# Side-chain changes in a nanobody against Stage V sporulation protein G

The target was Stage V sporulation protein G from Rhodoblastus acidophilus.

Target sequence: MSQESQGATATLTVVSVEKVQKGRLIGLAVVEVEIDGIPTLMQGFKIMRLPYGGLSCELPCFRHPDGRWLPAVVLTEELTKAIADEVLTIFAAA

Starting nanobody, numbered sequentially along the chain like the target: QVQLVESGGGLVQPGGSLRLSCAASGFTSSLDVGGWYRQAPGKQRELVARFRSYGSNRYADSVKGRFTISGDNAKNTVYLQMNSLKPEDTAVYYCNALLPDPGSGNRVIEYWGQGTQVTVSS

Structure prediction before any mutation:
Amino acid sequence: MSQESQGATATLTVVSVEKVQKGRLIGLAVVEVEIDGIPTLMQGFKIMRLPYGGLSCELPCFRHPDGRWLPAVVLTEELTKAIADEVLTIFAAA
Amino acid sequence: QVQLVESGGGLVQPGGSLRLSCAASGFTSSLDVGGWYRQAPGKQRELVARFRSYGSNRYADSVKGRFTISGDNAKNTVYLQMNSLKPEDTAVYYCNALLPDPGSGNRVIEYWGQGTQVTVSS
């Protein structure tokens, strides 16, 4: 499935959504973003159940040697929201 | 604190029309992505329509051609125009929106409204 953005042409494909159960982590997603014909496959999107019952979608993170969790990717707010929309929509339908 | 408030529900005869509104407040980013879901008694909540300010809207097959979702980003409001209503459209309609976590640039949170009842009966 593709999405068009203002300016550059971007295509968004949710490659997979895996249901898991480890605390509040309830899903993992792999997303491909193609910008002007150049694909990037991103893994490690986390779907979390929030304490009040809602969901969240988190971008991939990595662990710094000093113990912090840091973003593995930094995306625009618009692209981040578009990815989250698609991931959570597919997760809720499965 | 983010709040989503639905309005515009009610009782309508088959073939009639209603317009639902979802007013969002308590955030500083743009309301670019949101939608409407519905839940009839004894059934699972289902997608009705998704609004995306930067792309194409989406609709469930059962409402295509009858419902139109739109947004007014200046008013932080999402609308659902429902035409040619049928008894099977009877449900509680919920809006939702995806908004960034204020404390984290790498997390998007899904927020829900409380729901508004739509009843279509002769």

All structures and binding effects described here were predicted by a model, and none is an experimental result.

Variant 1. The binder was changed from S to F at position 29 in CDR1 and from Y to K at position 111 in CDR3. S29 had grazed the target's E77, while Y111 had no lasting contact. Computed binding went down sharply. The model could not place the nanobody reliably, and either ring crowding near E77 or lost aromatic support for CDR3 may have been responsible.

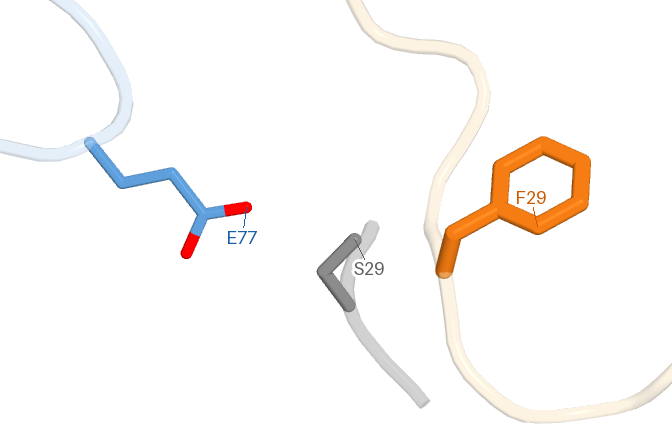
S to F at binder position 29 beside target E77, with the old side chain gray, the new one orange and target residues blue. Dashes in these pictures mark polar contacts in a single prediction; the description keeps to bonds found in a majority of the models.

Variant 2. S became Q at position 30, and V became S at position 108. The backbone of S30 had hydrogen-bonded to target K81. V108 had paired its backbone with the target's strand at C57 and rested against T80, K81 and A84 on a target helix. This variant was far less likely to bind, by the model. Its pose was uncertain, perhaps because serine left a nonpolar site underfilled, although Q30 may have contributed.

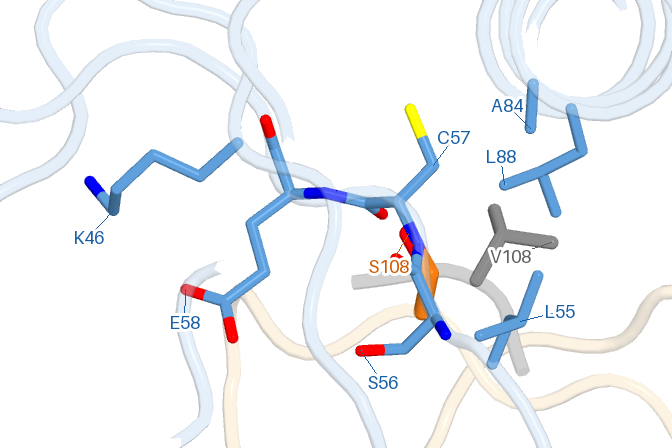
V to S at position 108, overlaid on the earlier pose, near target L55, C57, A84 and L88.

Variant 3. V was changed to I at both position 33 and position 108. V33 had lain against target D85, and V108 against T80, K81 and A84. The modelled interface improved, making this the running best. I33 reached target K81 as well as D85, while I108 kept valine's contacts, including the backbone bond to C57. Slightly larger branched side chains probably filled space better, but the credit could not be divided.

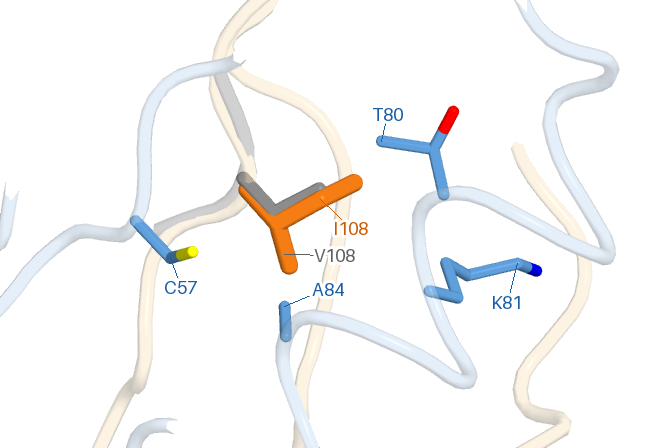
V to I at position 108, with target C57, T80, K81 and A84.

Variant 4. The change was Y to W at position 54 in CDR2, where tyrosine had touched target Q3 in the running best. Computed binding stayed about level, and Y54 was kept. W54 leaned on target K81 and A82, and the binder's P100 also met K81. The larger ring seemed to trade one contact surface for another without net benefit.

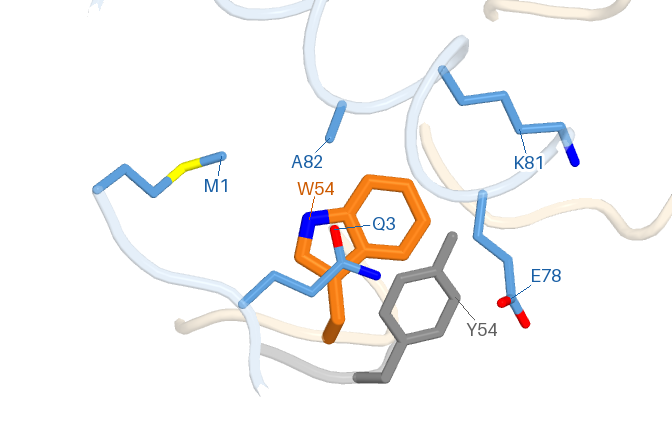
Y to W at position 54, near target Q3, E78, K81 and A82.

Variant 5. In CDR3, N became F at position 106 and R became N at position 107. N106 had touched target L59 and bonded to it through the backbone. R107 had lain along target S56 and E58, forming a salt bridge with the latter. Together the changes were predicted to impair binding severely. No dependable pose emerged, plausibly because the charge pair was lost, though the new ring was also a suspect.

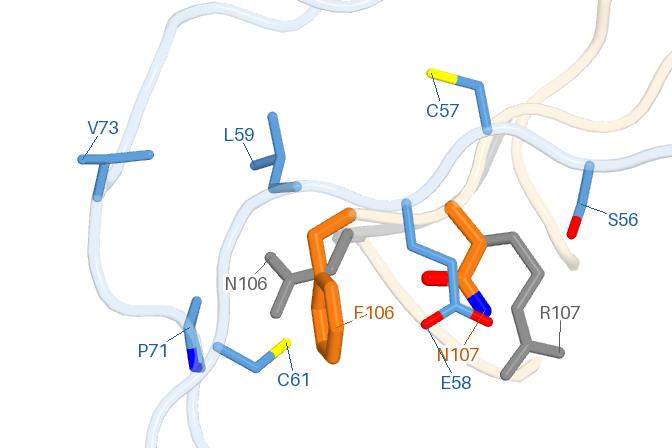
N to F at position 106 and R to N at position 107, near target S56, E58, L59 and P71.

Variant 6. This variant combined R to V at position 52 with I to V at position 108. R52 had only brushed target M1 and D85, whereas I108 sat against the target helix. The modelled interaction got much weaker. The nanobody's placement became uncertain. Since valine at 108 had been workable in the starting design, removing a positive charge near D85 may have mattered more than R52's faint contacts suggested.

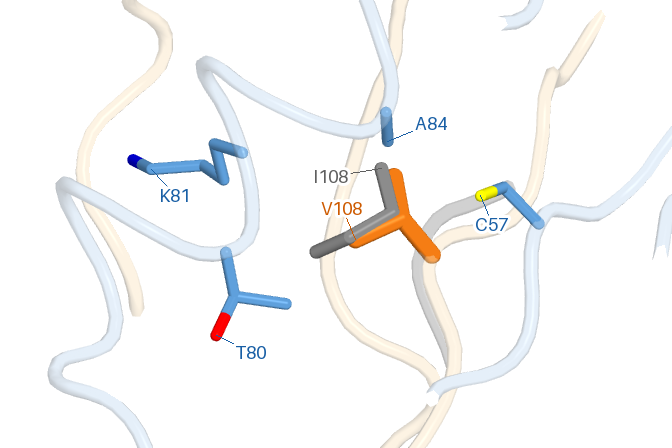
I to V at position 108, with target C57, T80, K81 and A84.

Variant 7. G was changed to P at position 105, a CDR3 site with no stable target contact. The change was predicted to improve binding and joined the running best. P105 made no stable contact either, and the binder's Y54 lost its contact with target Q3, so contacts did not explain the gain. Proline restricts backbone motion and may have held the loop in a shape suited to the target's strand.

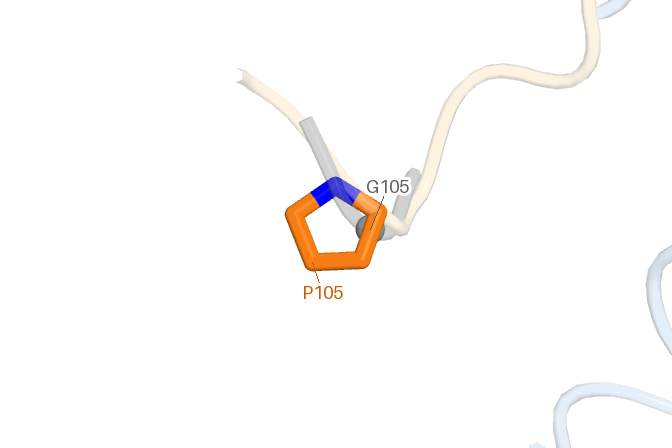
G to P at position 105, with no target residue close enough to be drawn.

Variant 8. N became L at position 106, and R became V at position 107. Besides holding target L59, N106 now had a hydrogen bond to E58, the salt-bridge partner of R107. The modelled interface deteriorated greatly. L106 retained the L59 contacts and reached target P71, while V107 merely rested against E58. Added nonpolar contact apparently could not replace the polar bonds to that acid.

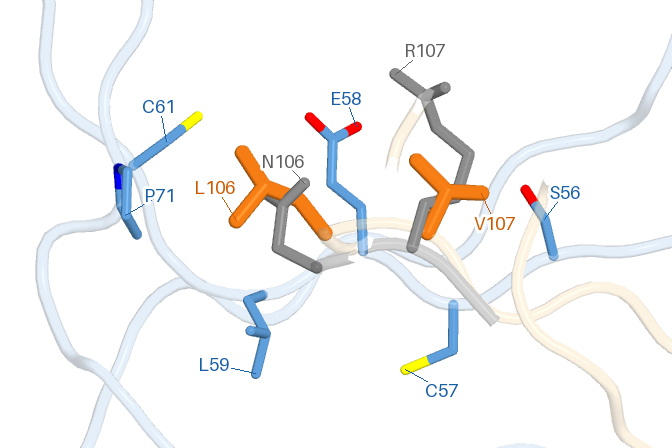
N to L at position 106 and R to V at position 107, near target S56, E58, L59 and P71.

Variant 9. The changes were I to M at position 33 and I to V at position 108. I33 had touched target K81 and D85, and I108 had touched T80, K81 and A84. Computed binding fell a long way. Yet M33 added target A82, V108 kept the same partners, and the binder's R58 gained a salt bridge to target E86. These contacts did not account for the drop; methionine's flexibility or a looser fit at 108 might have.

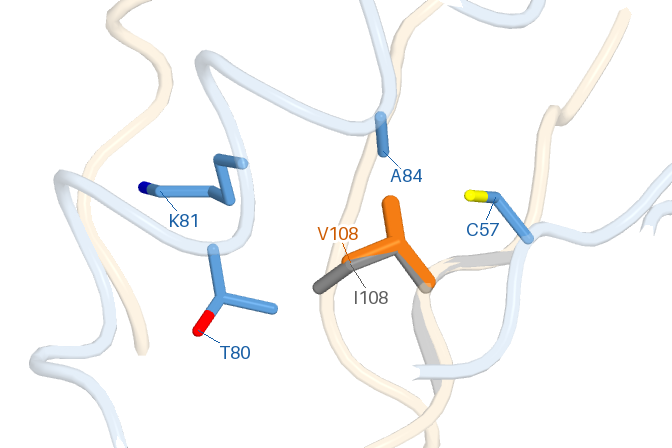
I to V at position 108, beside target C57, T80, K81 and A84.

Variant 10. R was changed to K at position 58, and I to V at position 109. R58 had just reached target T89, and I109 had lain against L50 on a target strand. By the model, the variant was about as likely to bind as the running best, which stayed in place. K58 found no regular partner and V109 still met L50, suggesting that both sites tolerated conservative changes.

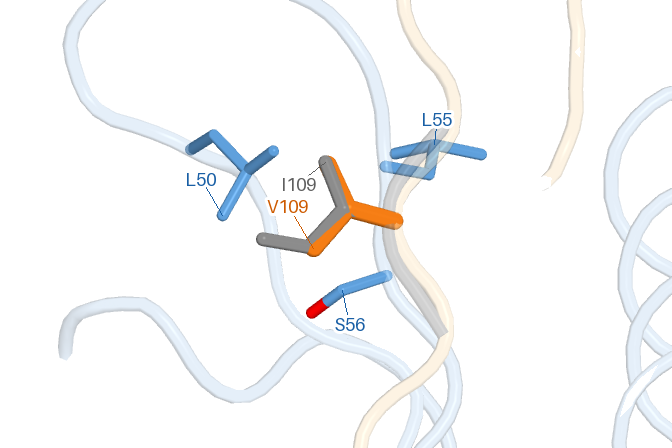
I to V at position 109, with target L50, L55 and S56.

Variant 11. D became V at position 32, and E became P at position 110. D32 had formed a salt bridge with target K81, and E110 a backbone hydrogen bond with target L55. The pair was predicted to impair binding heavily. The model settled on no reliable arrangement. Either change could have done this, since valine has no charge and proline lacks the backbone NH used in strand pairing.

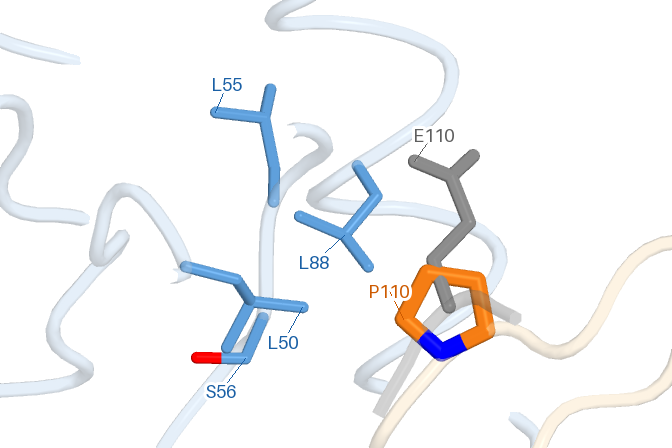
E to P at position 110, near target L50, L55, S56 and L88.

Variant 12. N was changed to R at position 106, where asparagine had bonded to target E58 and L59. The modelled interaction got weaker. R106 preserved the L59 contacts but lost the hydrogen bond to E58 and formed no salt bridge in its place. The short amide probably suited the spacing better than a long, charged side chain.

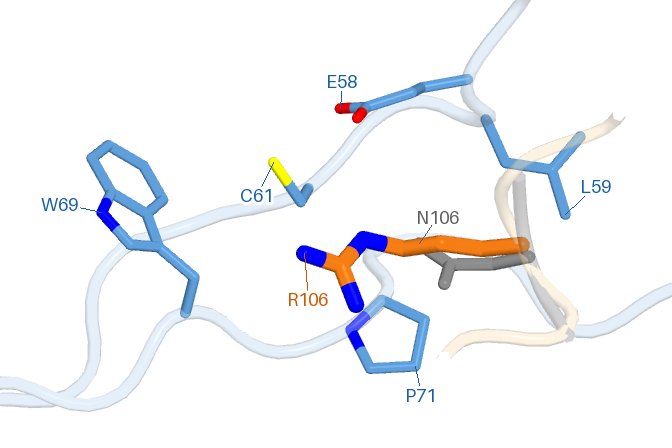
N to R at position 106, near target E58, L59, W69 and P71.

Variant 13. The change was I to R at position 108, where isoleucine had sat between the target's C57 and its helix residues T80, K81 and A84. Computed binding dropped steeply. The pose could no longer be trusted. Arginine probably brought too much length and charge into a snug, largely nonpolar site beside the positive K81.

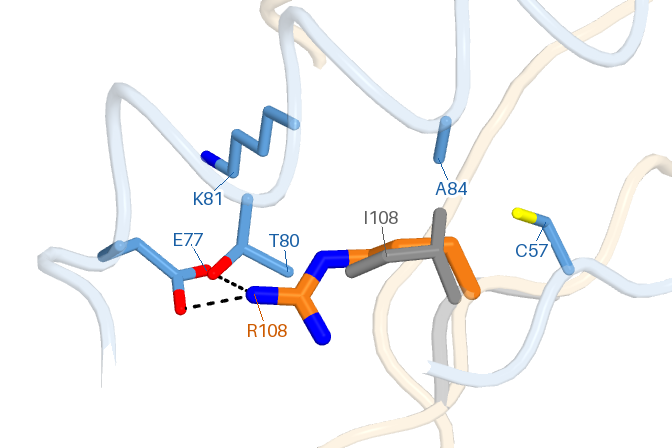
I to R at position 108, with target C57, E77, T80, K81 and A84.

Variant 14. Y became K at position 54, and E became M at position 110. Y54 by now had no consistent partner, and E110 held target L55 through its backbone. The model rated this variant much less likely to bind. K54 touched target E78, M110 kept the backbone bond and lay against target L55 and L88, and binder R58 paired with target E86. Binder S29, however, lost a hydrogen bond to target E77. That loss may have contributed, but the contacts left the size of the decline unexplained.

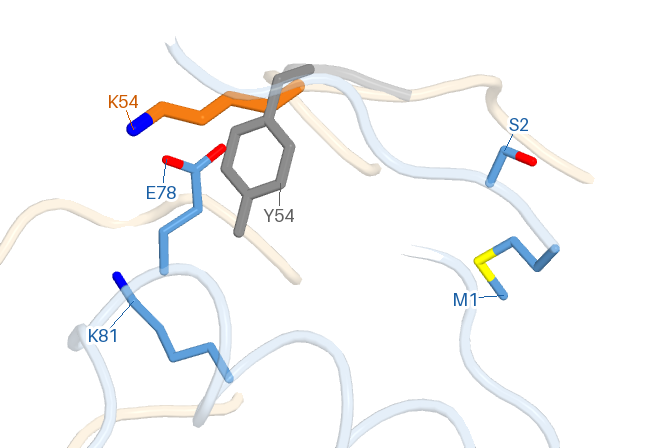
Y to K at position 54, near target M1, S2, E78 and K81.

Variant 15. This variant paired I to Y at position 33 with R to L at position 107. I33 had rested on target K81 and D85, while R107 had touched S56 and formed its salt bridge with E58. The modelled interface deteriorated badly. No convincing pose remained. Losing the charge at 107 was a plausible cause, as in variants 5 and 8, though neither change was tested alone.

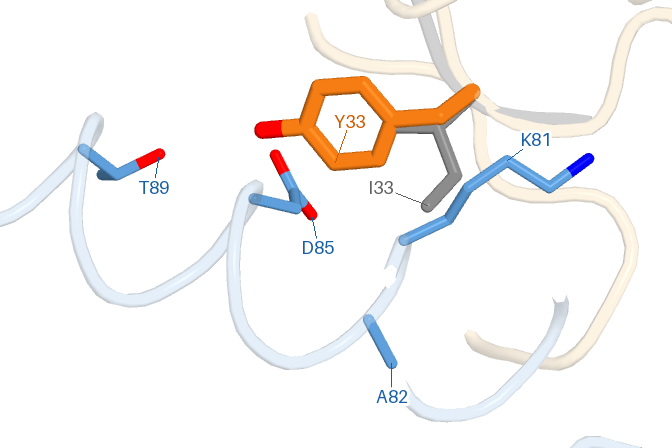
I to Y at position 33, overlaid on the earlier pose, with target K81, A82, D85 and T89.

Variant 16. In CDR1, S became D at position 30 and D became W at position 32. Both old residues had engaged target K81, S30 through its backbone and D32 through a salt bridge. Computed binding went down by a wide margin. The binding position was left in doubt. An acid at 30 apparently could not stand in for the one at 32, or the tryptophan crowded the site.

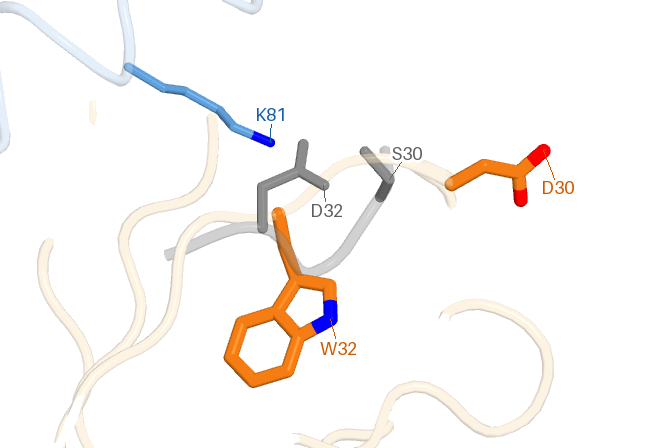
D to W at position 32 and S to D at position 30, beside target K81.

Variant 17. Y was changed to N at position 54, and R to L at position 107. Y54 had lacked a stable contact, whereas R107 had engaged target S56 and E58. This combination was predicted to impair binding. N54 gained a hydrogen bond to target E78, but L107 only leaned on E58. The new bond probably did not make up for the missing salt bridge.

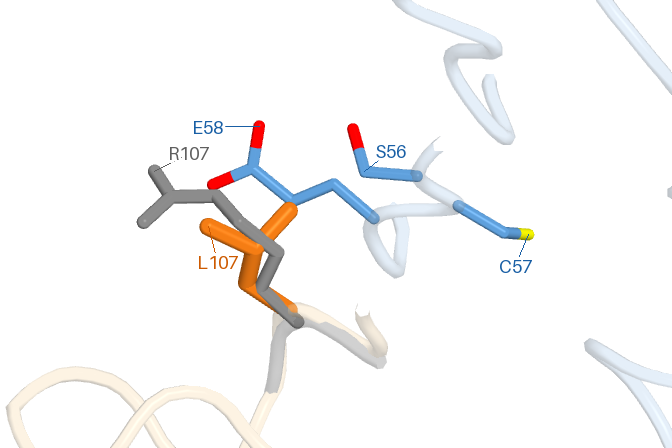
R to L at position 107, with target S56, C57 and E58.

Variant 18. Within CDR2, R became Y at position 50 and Y became L at position 54. R50 had formed a salt bridge with target D85, while Y54 had no fixed partner. The modelled interaction weakened. Y50 touched and hydrogen-bonded to D85, and L54 met target E78. A neutral hydroxyl was probably a poorer match for the acid than arginine, although L54 may have shared the blame.

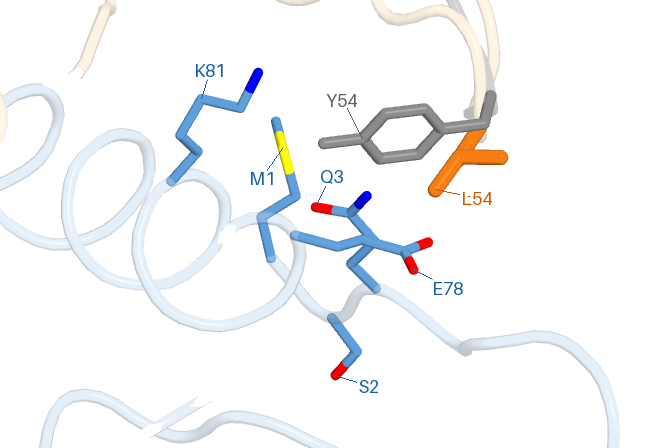
Y to L at position 54, near target M1, Q3, E78 and K81.

Variant 19. The changes were I to Y at position 33 and S to R at position 53. I33 had lain against target K81 and D85, and S53 had made no lasting contact. Computed binding went up, and this became the running best. Y33 covered target A82 as well as K81 and D85, while R53 had no steady partner. Broader coverage of the helix may have helped, as may extra positive charge facing an acidic surface, but the effects were not separated. The result also pointed toward L107 as the likelier problem in variant 15.

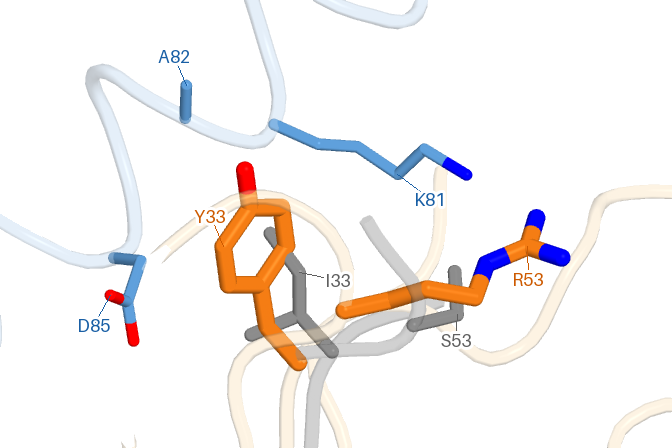
I to Y at position 33 and S to R at position 53, with target K81, A82 and D85.

Variant 19 was the best design overall, with a confidently modelled interface and far stronger predicted binding than the start. It carried V to Y at position 33, S to R at position 53, G to P at position 105 and V to I at position 108.

Final sequence: QVQLVESGGGLVQPGGSLRLSCAASGFTSSLDYGGWYRQAPGKQRELVARFRRYGSNRYADSVKGRFTISGDNAKNTVYLQMNSLKPEDTAVYYCNALLPDPGSPNRIIEYWGQGTQVTVSS

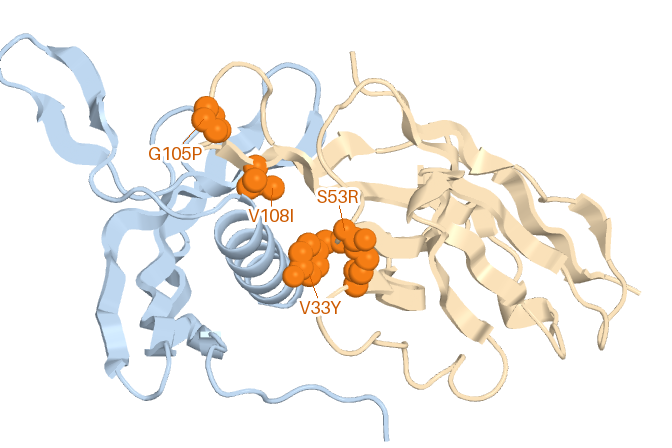
The final complex, with the target pale blue, the binder pale orange and side chains that differ from the start as orange spheres.

The predictions favored a binder that held a target strand and the neighboring helix together. In CDR3, the backbones of N106, I108 and E110 paired with target L59, C57 and L55. The preferred side chains were a short amide at 106, arginine at 107 for target E58, and a branched nonpolar residue at 108, ideally isoleucine, against target T80, K81 and A84. Isoleucine or valine at 109 covered target L50, and proline at 105 appeared to help indirectly.

On the helix, the model favored complementary charges: binder D32 for target K81, and binder R50 and R52 for target D85. The small, polar S29 and S30 supplied hydrogen bonds to target E77 and K81, while binder Y33, L98 and P100 covered the helix surface.

The predictions argued against removing those charges, putting arginine at 106 or 108, and, with less certainty because other changes came along, serine at 108 or proline at 110. Extra contacts alone were a poor guide, since none of the variants that made new ones from position 54 raised computed binding.